# Reading an interface step by step: a nanobody against an ArnR1-like winged helix-turn-helix domain

The target is an ArnR1-like winged helix-turn-helix domain-containing protein from Planctomycetaceae, and the sequence used may be one domain of a longer protein. Winged helix-turn-helix folds are best known for binding DNA.

Target sequence: MTDCMTDITAPRRLDDSSRRLLEAYAASTAVLLATNPEHDGRIDRLHDVDGLTDDELPMLHGQLLAAGLIEFDLNDRDGGVYSITSEGKRLLSKTSEAESESDAA

The binder is a nanobody, a single antibody domain that reaches its target mainly through three variable loops, CDR1, CDR2 and CDR3. Residues are numbered sequentially along each chain, not by an antibody scheme.

Starting binder sequence: DVQLVESGGGSVQAGGSLRLSCAASGRTSSINYMAWFRQAPGKEREFVVAIRVSDRSPSYADSVKGRFTISVDNAKDTVYLQMNSLKPEDTAVYYCAAIRYDKDSGRISVYWGLGTQVTVSS

The predicted pose of the binder on its target:
């Protein structure tokens, strides 16, 4: 039996700083999509994230990119745009497990 | 460079109402959106509502549409969230957020308040 592990499965956890940055991308994206329905969810690099210093941000972006939790696209002349991936959204939701049932009612 | 202070949280029975306020101070002149998010214990922080400051155009999450109303004062330094017909599932810490988007530089900044607790008893 291979383990596609499942179970593996101890839940993957981000450290606090990486999680803060990922949550900031998720929140900024949610606001922009709600206020601009035609927006594609790709936003410029974030700054001024609560609990994070400017010195940490490059490393944290690299960690989220390497883990596939955000992605980067170079089609903007100011260095490109970022978006949270499906895996990034899933990782934020796994800590609560309420995502899929939240609210069918 | 922007500070947000929420107030107005408290406890109320289901069906009741509360009004939250978020006062912004500091470098507020270029904030494009003000928003409310909420976080219940053990859950992710979720979007509730945003308003585009320039034209006061609101956008609501489906779960609160028709029950919650966001507004901004004339000075655009304070945002209000009127919450009516409250349900136990609205229980959460409510966070104010401000988003600055500088169209010339493309820079986006996000600022958060410390949150205010809302508790709805059945």
């Amino acid at each position: 039996m291979t383990d596609c592990m499942t179970d593996i499965t101890a839940p993957r956890r981000l450290d606090d700083s990486s999680r803060r940055l990922l949550e900031a991308y998720a929140a900024s994206t949610a606001v922009l999509l709600a206020t601009n329905p035609e927006h594609d969810g790709r936003i410029d690099r974030l700054h001024d994230v609560d609990g994070l210093t400017d010195d940490e941000l490059p490393m944290l972006h690299g960690q989220l990119l390497a883990a596939g939790l955000i992605e980067f696209d170079l089609n903007d002349r100011d260095g490109g745009v970022y978006s949270i991936t499906s895996e990034g959204k899933r990782l934020l939701s796994k800590t609560s497990e309420a995502e899929s049932e939240s609210d069918a009612a | 460079d922007v500070q947000l202070v929420e107030s107005g949280g408290g406890s109320v029975q289901a069906g009741g109402s509360l009004r939250l306020s978020c006062a912004a101070s500091g470098r507020t002149s270029s904030i494009n959106y003000m928003a409310w998010f909420r976080q219940a214990p053990g859950k992710e922080r979720e979007f509730v509502v945003a308003i585009r400051v320039s034209d006061r155009s609101p956008s609501y999450a489906d779960s609160v549409k028709g029950r919650f109303t966001i507004s901004v004062d004339n000075a655009k330094d304070t945002v209000y969230l009127q919450m009516n017909s409250l349900k136990p599932e609205d229980t959460a810490v409510y966070y104010c957020a401000a988003i600055r988007y500088d169209k010339d530089s493309g820079r986006i900044s996000v600022y958060w308040g410390l949150g205010t607790q809302v508790t709805v008893s059945s």

The site on the target has two characters. One part is a helical surface rich in small and greasy residues, including target Ala24, Ala27, Ala30, Val31 and Ala34. The other is a loop running from target Asp44 to Asp50, which carries three acidic residues: Asp44, Asp48 and Asp50. In the starting pose, binder Tyr33, Phe37, Phe47 and Ile99 lay against the helical part, while binder residues 107 to 111, in CDR3, followed the loop.

The structures were predicted, and the verdicts on binding come from scoring the interfaces in those predictions; nothing here was measured. Each step made one or more changes to the best design available, called the reference. A change was carried forward only if the new design ranked above the reference.

## Step 1: V110F

This step replaced Val110 of the binder, in CDR3, with phenylalanine. The new design was more likely to bind than the starting design, by the model, and it became the reference.

Val110 had made only slight contact with target Ser28, Leu46 and Asp48. Phe110 lay against target Ala24, Ala27 and Ser28, and the backbone at this position formed hydrogen bonds with the backbone of target Asp48 and Asp50. A likely reason is size: the larger, greasy ring could cover more of the helical surface than valine could.

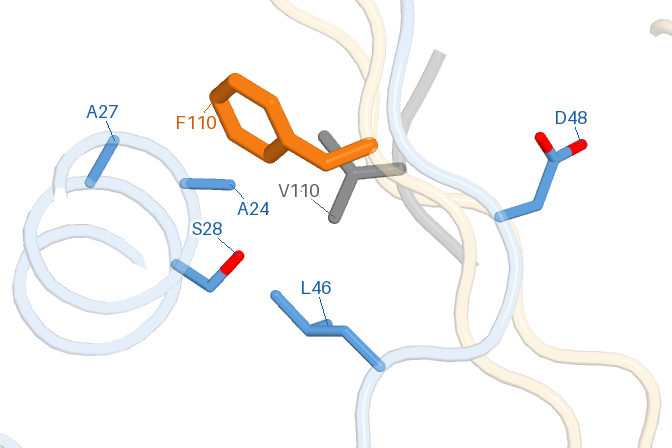
Close-up of V110F, with the old side chain in gray, the new one in orange and target residues Ala24, Ala27, Ser28, Leu46 and Asp48 in blue. Here and below, any dashes link polar atoms that lie close in one sampled model; only those that persist from model to model count as bonds in the text.

## Step 2: S109H

Here Ser109, next to Phe110 in CDR3, became histidine. The change was predicted to be very harmful, so the reference kept its serine.

In the reference, Ser109 sat against target Asp48. With His109 the model did not settle on a placement it could trust, so no new contacts can be read. Histidine is much larger than serine, and a shortage of room beside Asp48 may be the cause.

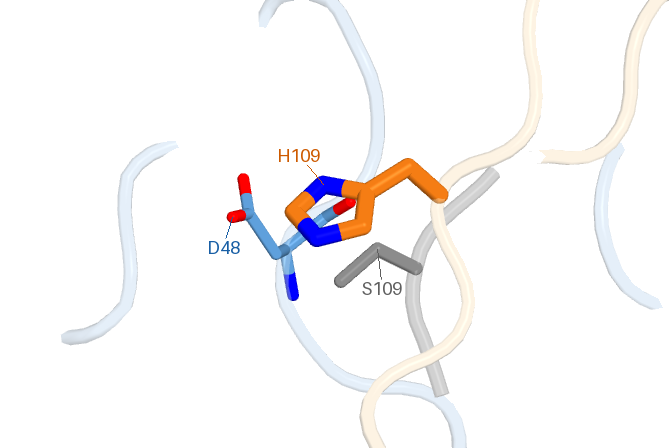
Close-up of S109H beside target residue Asp48.

## Step 3: S109N

The same serine was next changed to asparagine. By the score the variant was plainly inferior to the reference, though the predicted loss was smaller than with histidine. Ser109 stayed.

The contact at stake was again the one between Ser109 and target Asp48, and again the variant's pose was too uncertain to show what replaced it. Asparagine is polar, like serine, but bulkier, so size remains a plausible explanation.

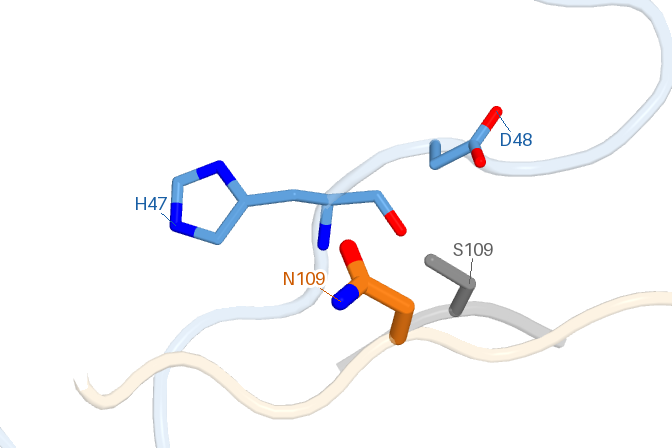
Close-up of S109N, with target residues His47 and Asp48.

## Step 4: Y101F

Tyr101, also in CDR3, was changed to phenylalanine, which removes a hydroxyl group and keeps the ring. The change was predicted to be harmless: the variant ranked level with the reference, which was left as it was.

Neither Tyr101 nor Phe101 held a steady contact with the target. That fits the flat result, since a hydroxyl that touches nothing has little to lose at the interface.

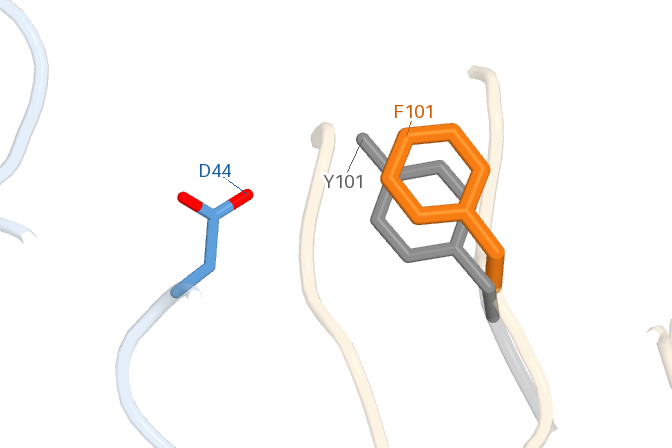
Close-up of Y101F, with target residue Asp44.

## Step 5: F110W

Position 110 was revisited, with tryptophan in place of the phenylalanine gained in Step 1. The model made this variant far less likely to bind, and Phe110 was retained.

Phe110 had been resting against target Ala24, Ala27 and Ser28, with its backbone bonded to that of Asp48 and Asp50. No dependable pose emerged for Trp110. Tryptophan is also aromatic but larger, so the space that suited phenylalanine may have been too small for it.

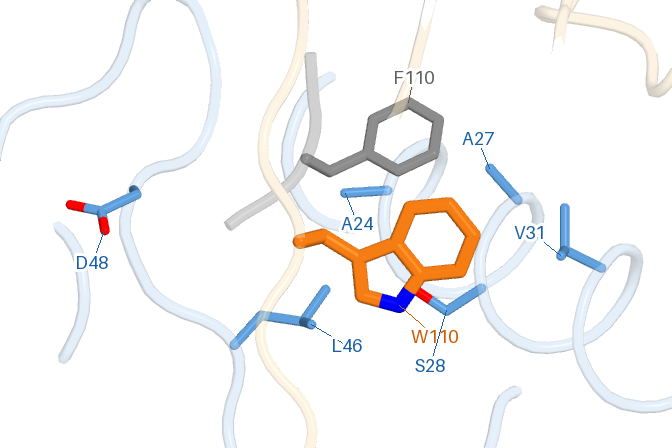
Close-up of F110W, with target residues Ala24, Ala27, Ser28, Val31, Leu46 and Asp48.

## Step 6: R107N

Arg107, at the start of the CDR3 stretch that follows the target's loop, became asparagine. There was neither a predicted gain nor a predicted loss, and the reference did not change.

Arg107 had lain against target His47. Asn107 kept that contact and added a hydrogen bond to the same residue. The loss of a long, positively charged side chain was apparently balanced by what the shorter polar one could do, which suggests that this position does not depend on charge.

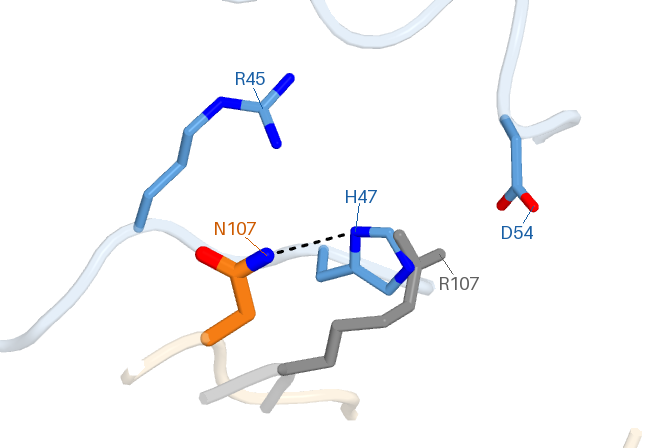
Close-up of R107N, with target residues Arg45, His47 and Asp54.

## Step 7: S109Y

Ser109 was changed once more, this time to tyrosine. A large predicted loss followed, and the serine was kept.

The small side chain against target Asp48 had been exchanged for a large aromatic one, and the model could not place the variant with confidence. As with histidine and asparagine, the added bulk is the simplest inference.

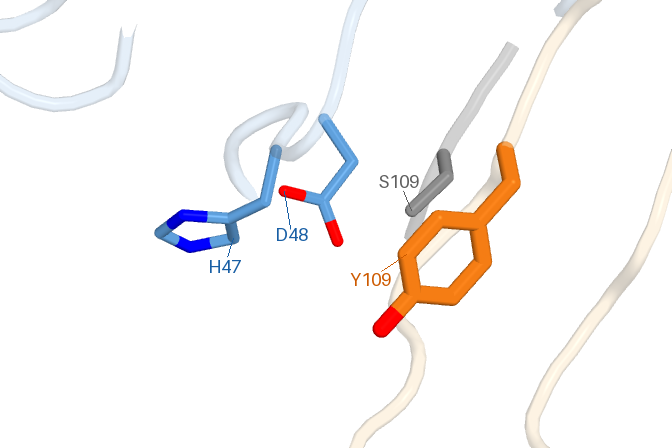
Close-up of S109Y, with target residues His47 and Asp48.

## Step 8: S109L

Leucine was the next residue placed at position 109. It was far inferior to serine by the score, so the reference stood.

Leucine is bigger than serine and has no polar group to offer target Asp48, the residue Ser109 touched. Either property could have counted against it; with no reliable pose for the variant, the contacts cannot separate them.

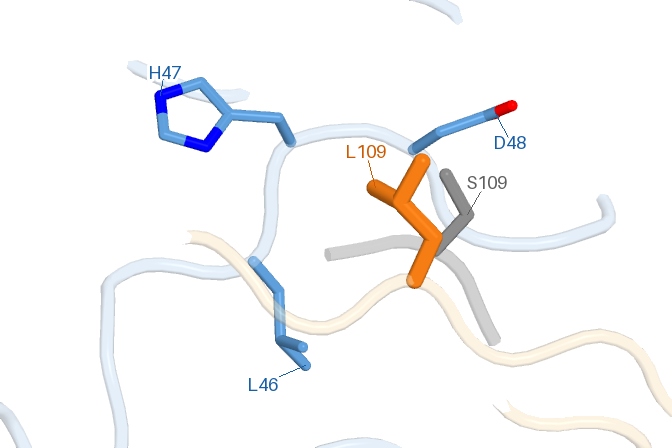
Close-up of S109L, the variant laid onto the earlier design's pose, with target residues Leu46, His47 and Asp48.

## Step 9: A35M

This change moved to CDR1, where Ala35 became methionine. The variant was much less likely to bind, by the model, and Ala35 remained in the reference.

Ala35 had made only marginal contact with target Val31, so little direct contact was there to be lost. The variant's own pose was not trustworthy. Methionine is greasy, which should suit Val31, but it is far longer than alanine, and crowding is a reasonable guess.

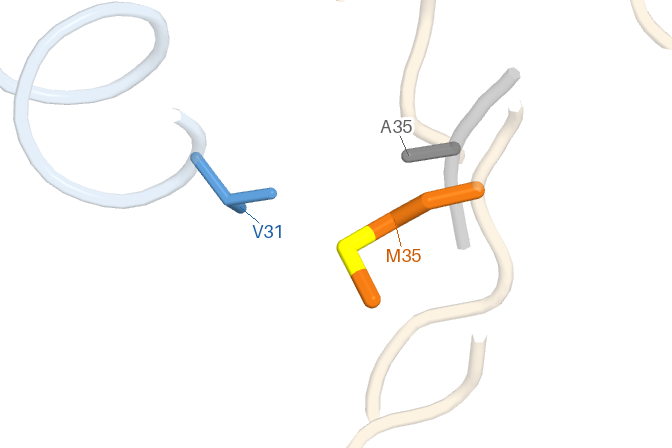
Close-up of A35M, with target residue Val31.

## Step 10: Y33N

Tyr33, another CDR1 residue, was replaced by asparagine. This was predicted to be severely harmful, and the tyrosine was kept.

Tyr33 had covered target Val31, Leu32 and Thr35. Asparagine has no ring and is more polar, so it is poorly suited to replace that broad contact with a mostly greasy patch. The model gave no firm pose for Asn33, so this reading rests on what the tyrosine had been doing.

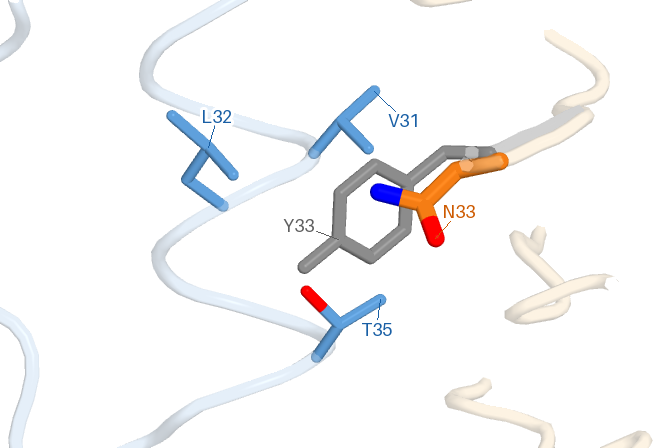
Close-up of Y33N, the variant laid onto the earlier design's pose, with target residues Val31, Leu32 and Thr35.

## Step 11: R107Q and F110I

Two CDR3 changes were made together: Arg107 to glutamine and Phe110 to isoleucine. The pair brought a plain predicted loss, and neither change was carried forward.

Gln107 still lay against target His47, as Arg107 had. Ile110 touched Ala24 but no longer Ala27 or Ser28, and its backbone bonded with that of Asp48 but not Asp50. Elsewhere, the backbone of binder Trp112 gained a hydrogen bond to Asp50. The shrunken contact at position 110 may explain the result, but the two changes were never separated, so the loss cannot be assigned to either.

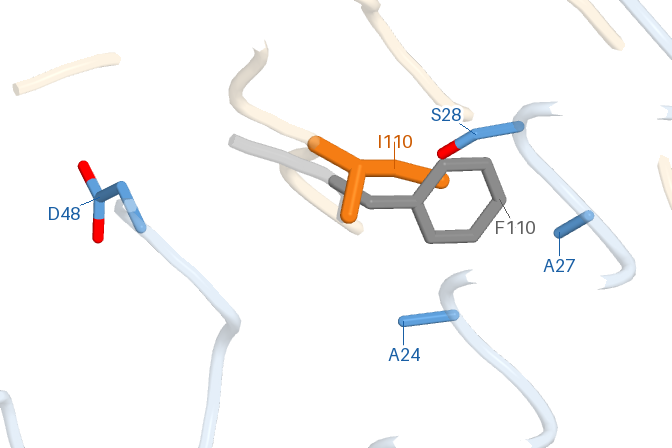
Close-up of F110I, with target residues Ala24, Ala27, Ser28 and Asp48.

## Step 12: F110Y

Phe110 was changed to tyrosine, which keeps the ring and adds one hydroxyl group. The outcome was a large predicted loss, and Phe110 stayed in the reference.

The ring of Phe110 rested against target Ala24, Ala27 and Ser28, a small and largely greasy surface. The extra polar group may have been unwelcome there, though no confident placement of Tyr110 was available to confirm it.

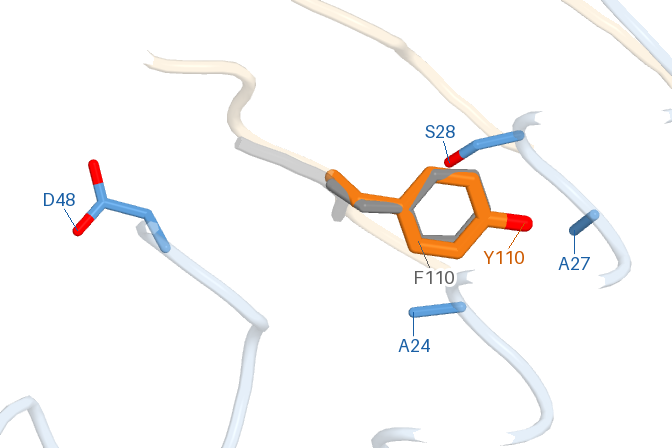
Close-up of F110Y, with target residues Ala24, Ala27, Ser28 and Asp48.

## Step 13: I99S

Ile99, near the start of CDR3, became serine. The variant was far inferior to the reference by the score, and isoleucine was kept.

Ile99 had been in contact with target Ser28 and Val31. Serine is smaller and polar, so it would be expected to give up most of the greasy contact with Val31. The pose of the variant was too uncertain to show more.

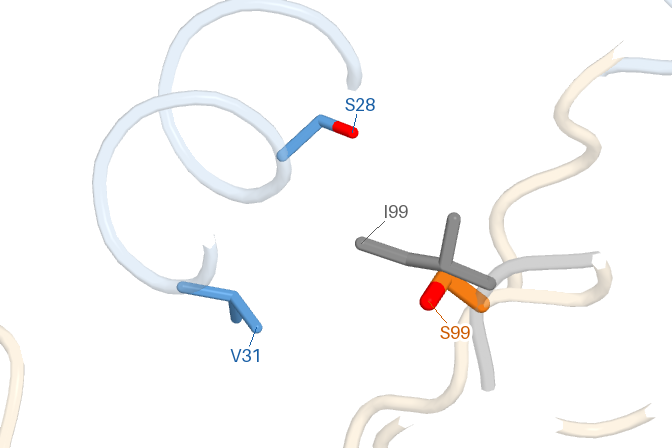
Close-up of I99S, with target residues Ser28 and Val31.

## Step 14: Y111R

Tyr111, late in CDR3, was changed to arginine. This was predicted to be helpful, and the design carrying both Phe110 and Arg111 became the reference.

Tyr111 had made a hydrogen bond to target Asp48 and lain against it. Arg111 formed salt bridges with both Asp48 and Asp50 and rested against Asp50. The probable reason is charge: a positive side chain suits a loop with two negative residues close together.

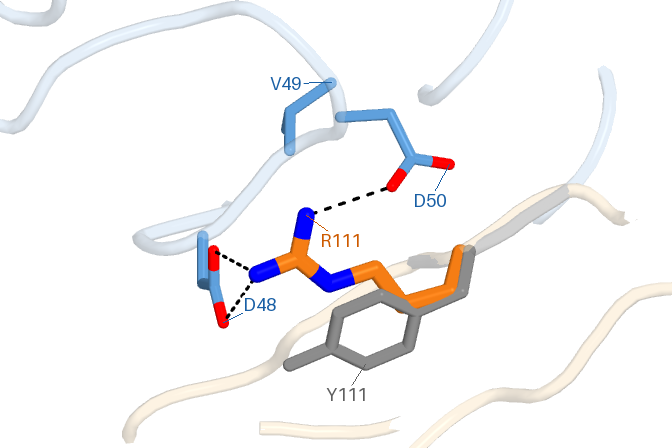
Close-up of Y111R, with target residues Asp48, Val49 and Asp50.

## Step 15: I108T

Ile108, in the middle of the same CDR3 stretch, became threonine. By the model the new design was more likely to bind, and Thr108 joined Phe110 and Arg111 in the reference.

Ile108 had touched target Asp44 and Leu46, and those contacts went. The backbone hydrogen bonds with the backbone of His47 and Asp48 remained, and the backbone of Thr108 made a further one to His47. A smaller, more polar side chain may be better suited to this polar stretch, but the contacts explain the gain only in part.

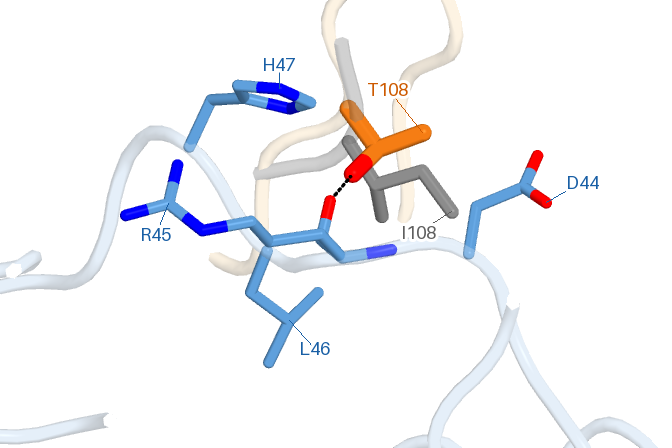
Close-up of I108T, with target residues Asp44, Arg45, Leu46 and His47.

## Step 16: S59G and Y101R

Two changes were again made together: Ser59, in CDR2, to glycine, and Tyr101, in CDR3, to arginine. The pair was superior to the reference by the score, and both changes were adopted.

Ser59 had made a hydrogen bond to the backbone of target Ala34 and lain against Ala34 and Thr35; Gly59 kept only faint contact with them. Tyr101 had scarcely met Asp44, whereas Arg101 formed a salt bridge with it. The new pairing of opposite charges is the likelier source of the predicted gain, but no variant tested either change alone.

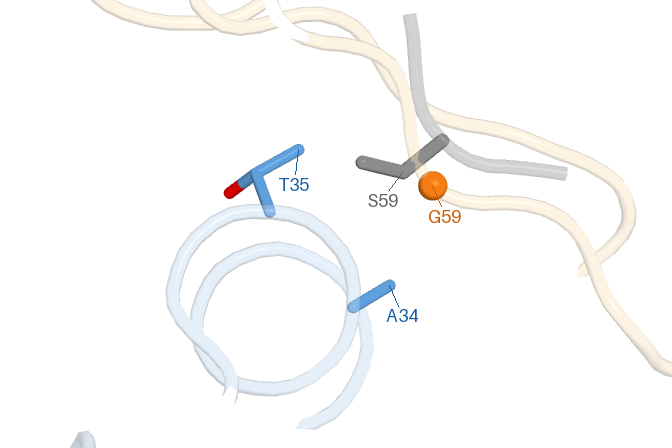
Close-up of S59G, with target residues Ala34 and Thr35.

## The final design

The design from Step 16 was the best overall. It differs from the start by S59G, Y101R, I108T, V110F and Y111R, and it ranked far above it, with an interface predicted confidently.

Final binder sequence: DVQLVESGGGSVQAGGSLRLSCAASGRTSSINYMAWFRQAPGKEREFVVAIRVSDRSPGYADSVKGRFTISVDNAKDTVYLQMNSLKPEDTAVYYCAAIRRDKDSGRTSFRWGLGTQVTVSS

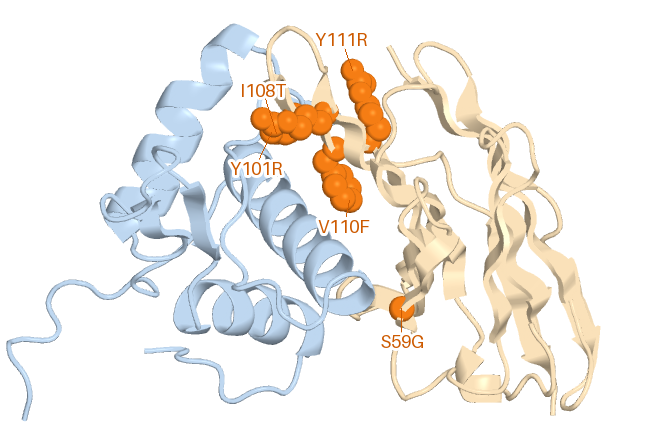
The whole final complex, with the target in pale blue, the binder in pale orange and the side chains that differ from the start as orange spheres.

## What this target wants from a binder

The predictions favor a binder that meets the helical surface with greasy and aromatic side chains and the acidic loop with positive ones.

On the helical side, positions 33, 99 and 110 stand out. Tyrosine at 33 and isoleucine at 99 each covered target Val31, and the polar replacements tried, asparagine and serine, were predicted to cost a great deal. Position 110 favored phenylalanine: valine ranked lower, as did the larger tryptophan and the more polar tyrosine. Isoleucine also fared worse there, but only alongside a change at 107. Binder Phe37 and Phe47 also lay against this surface, though neither was varied.

On the loop side, arginine at 111 reached target Asp48 and Asp50 and was predicted to improve on tyrosine. Arginine at 101 reached Asp44, but its benefit is less certain because it arrived together with glycine at 59. Threonine at 108 was preferred to isoleucine, while the backbone there kept its bonds to the loop. Position 107 looked tolerant, since asparagine did as well as arginine against His47.

The main thing to avoid is bulk in tight places. Serine at 109 outranked histidine, asparagine, tyrosine and leucine, all of them larger, and alanine at 35 far outranked methionine. It also seems wise not to place negative charge near the acidic loop; binder Asp1 already sits close to target Asp48 with like charge, although no change there was tested.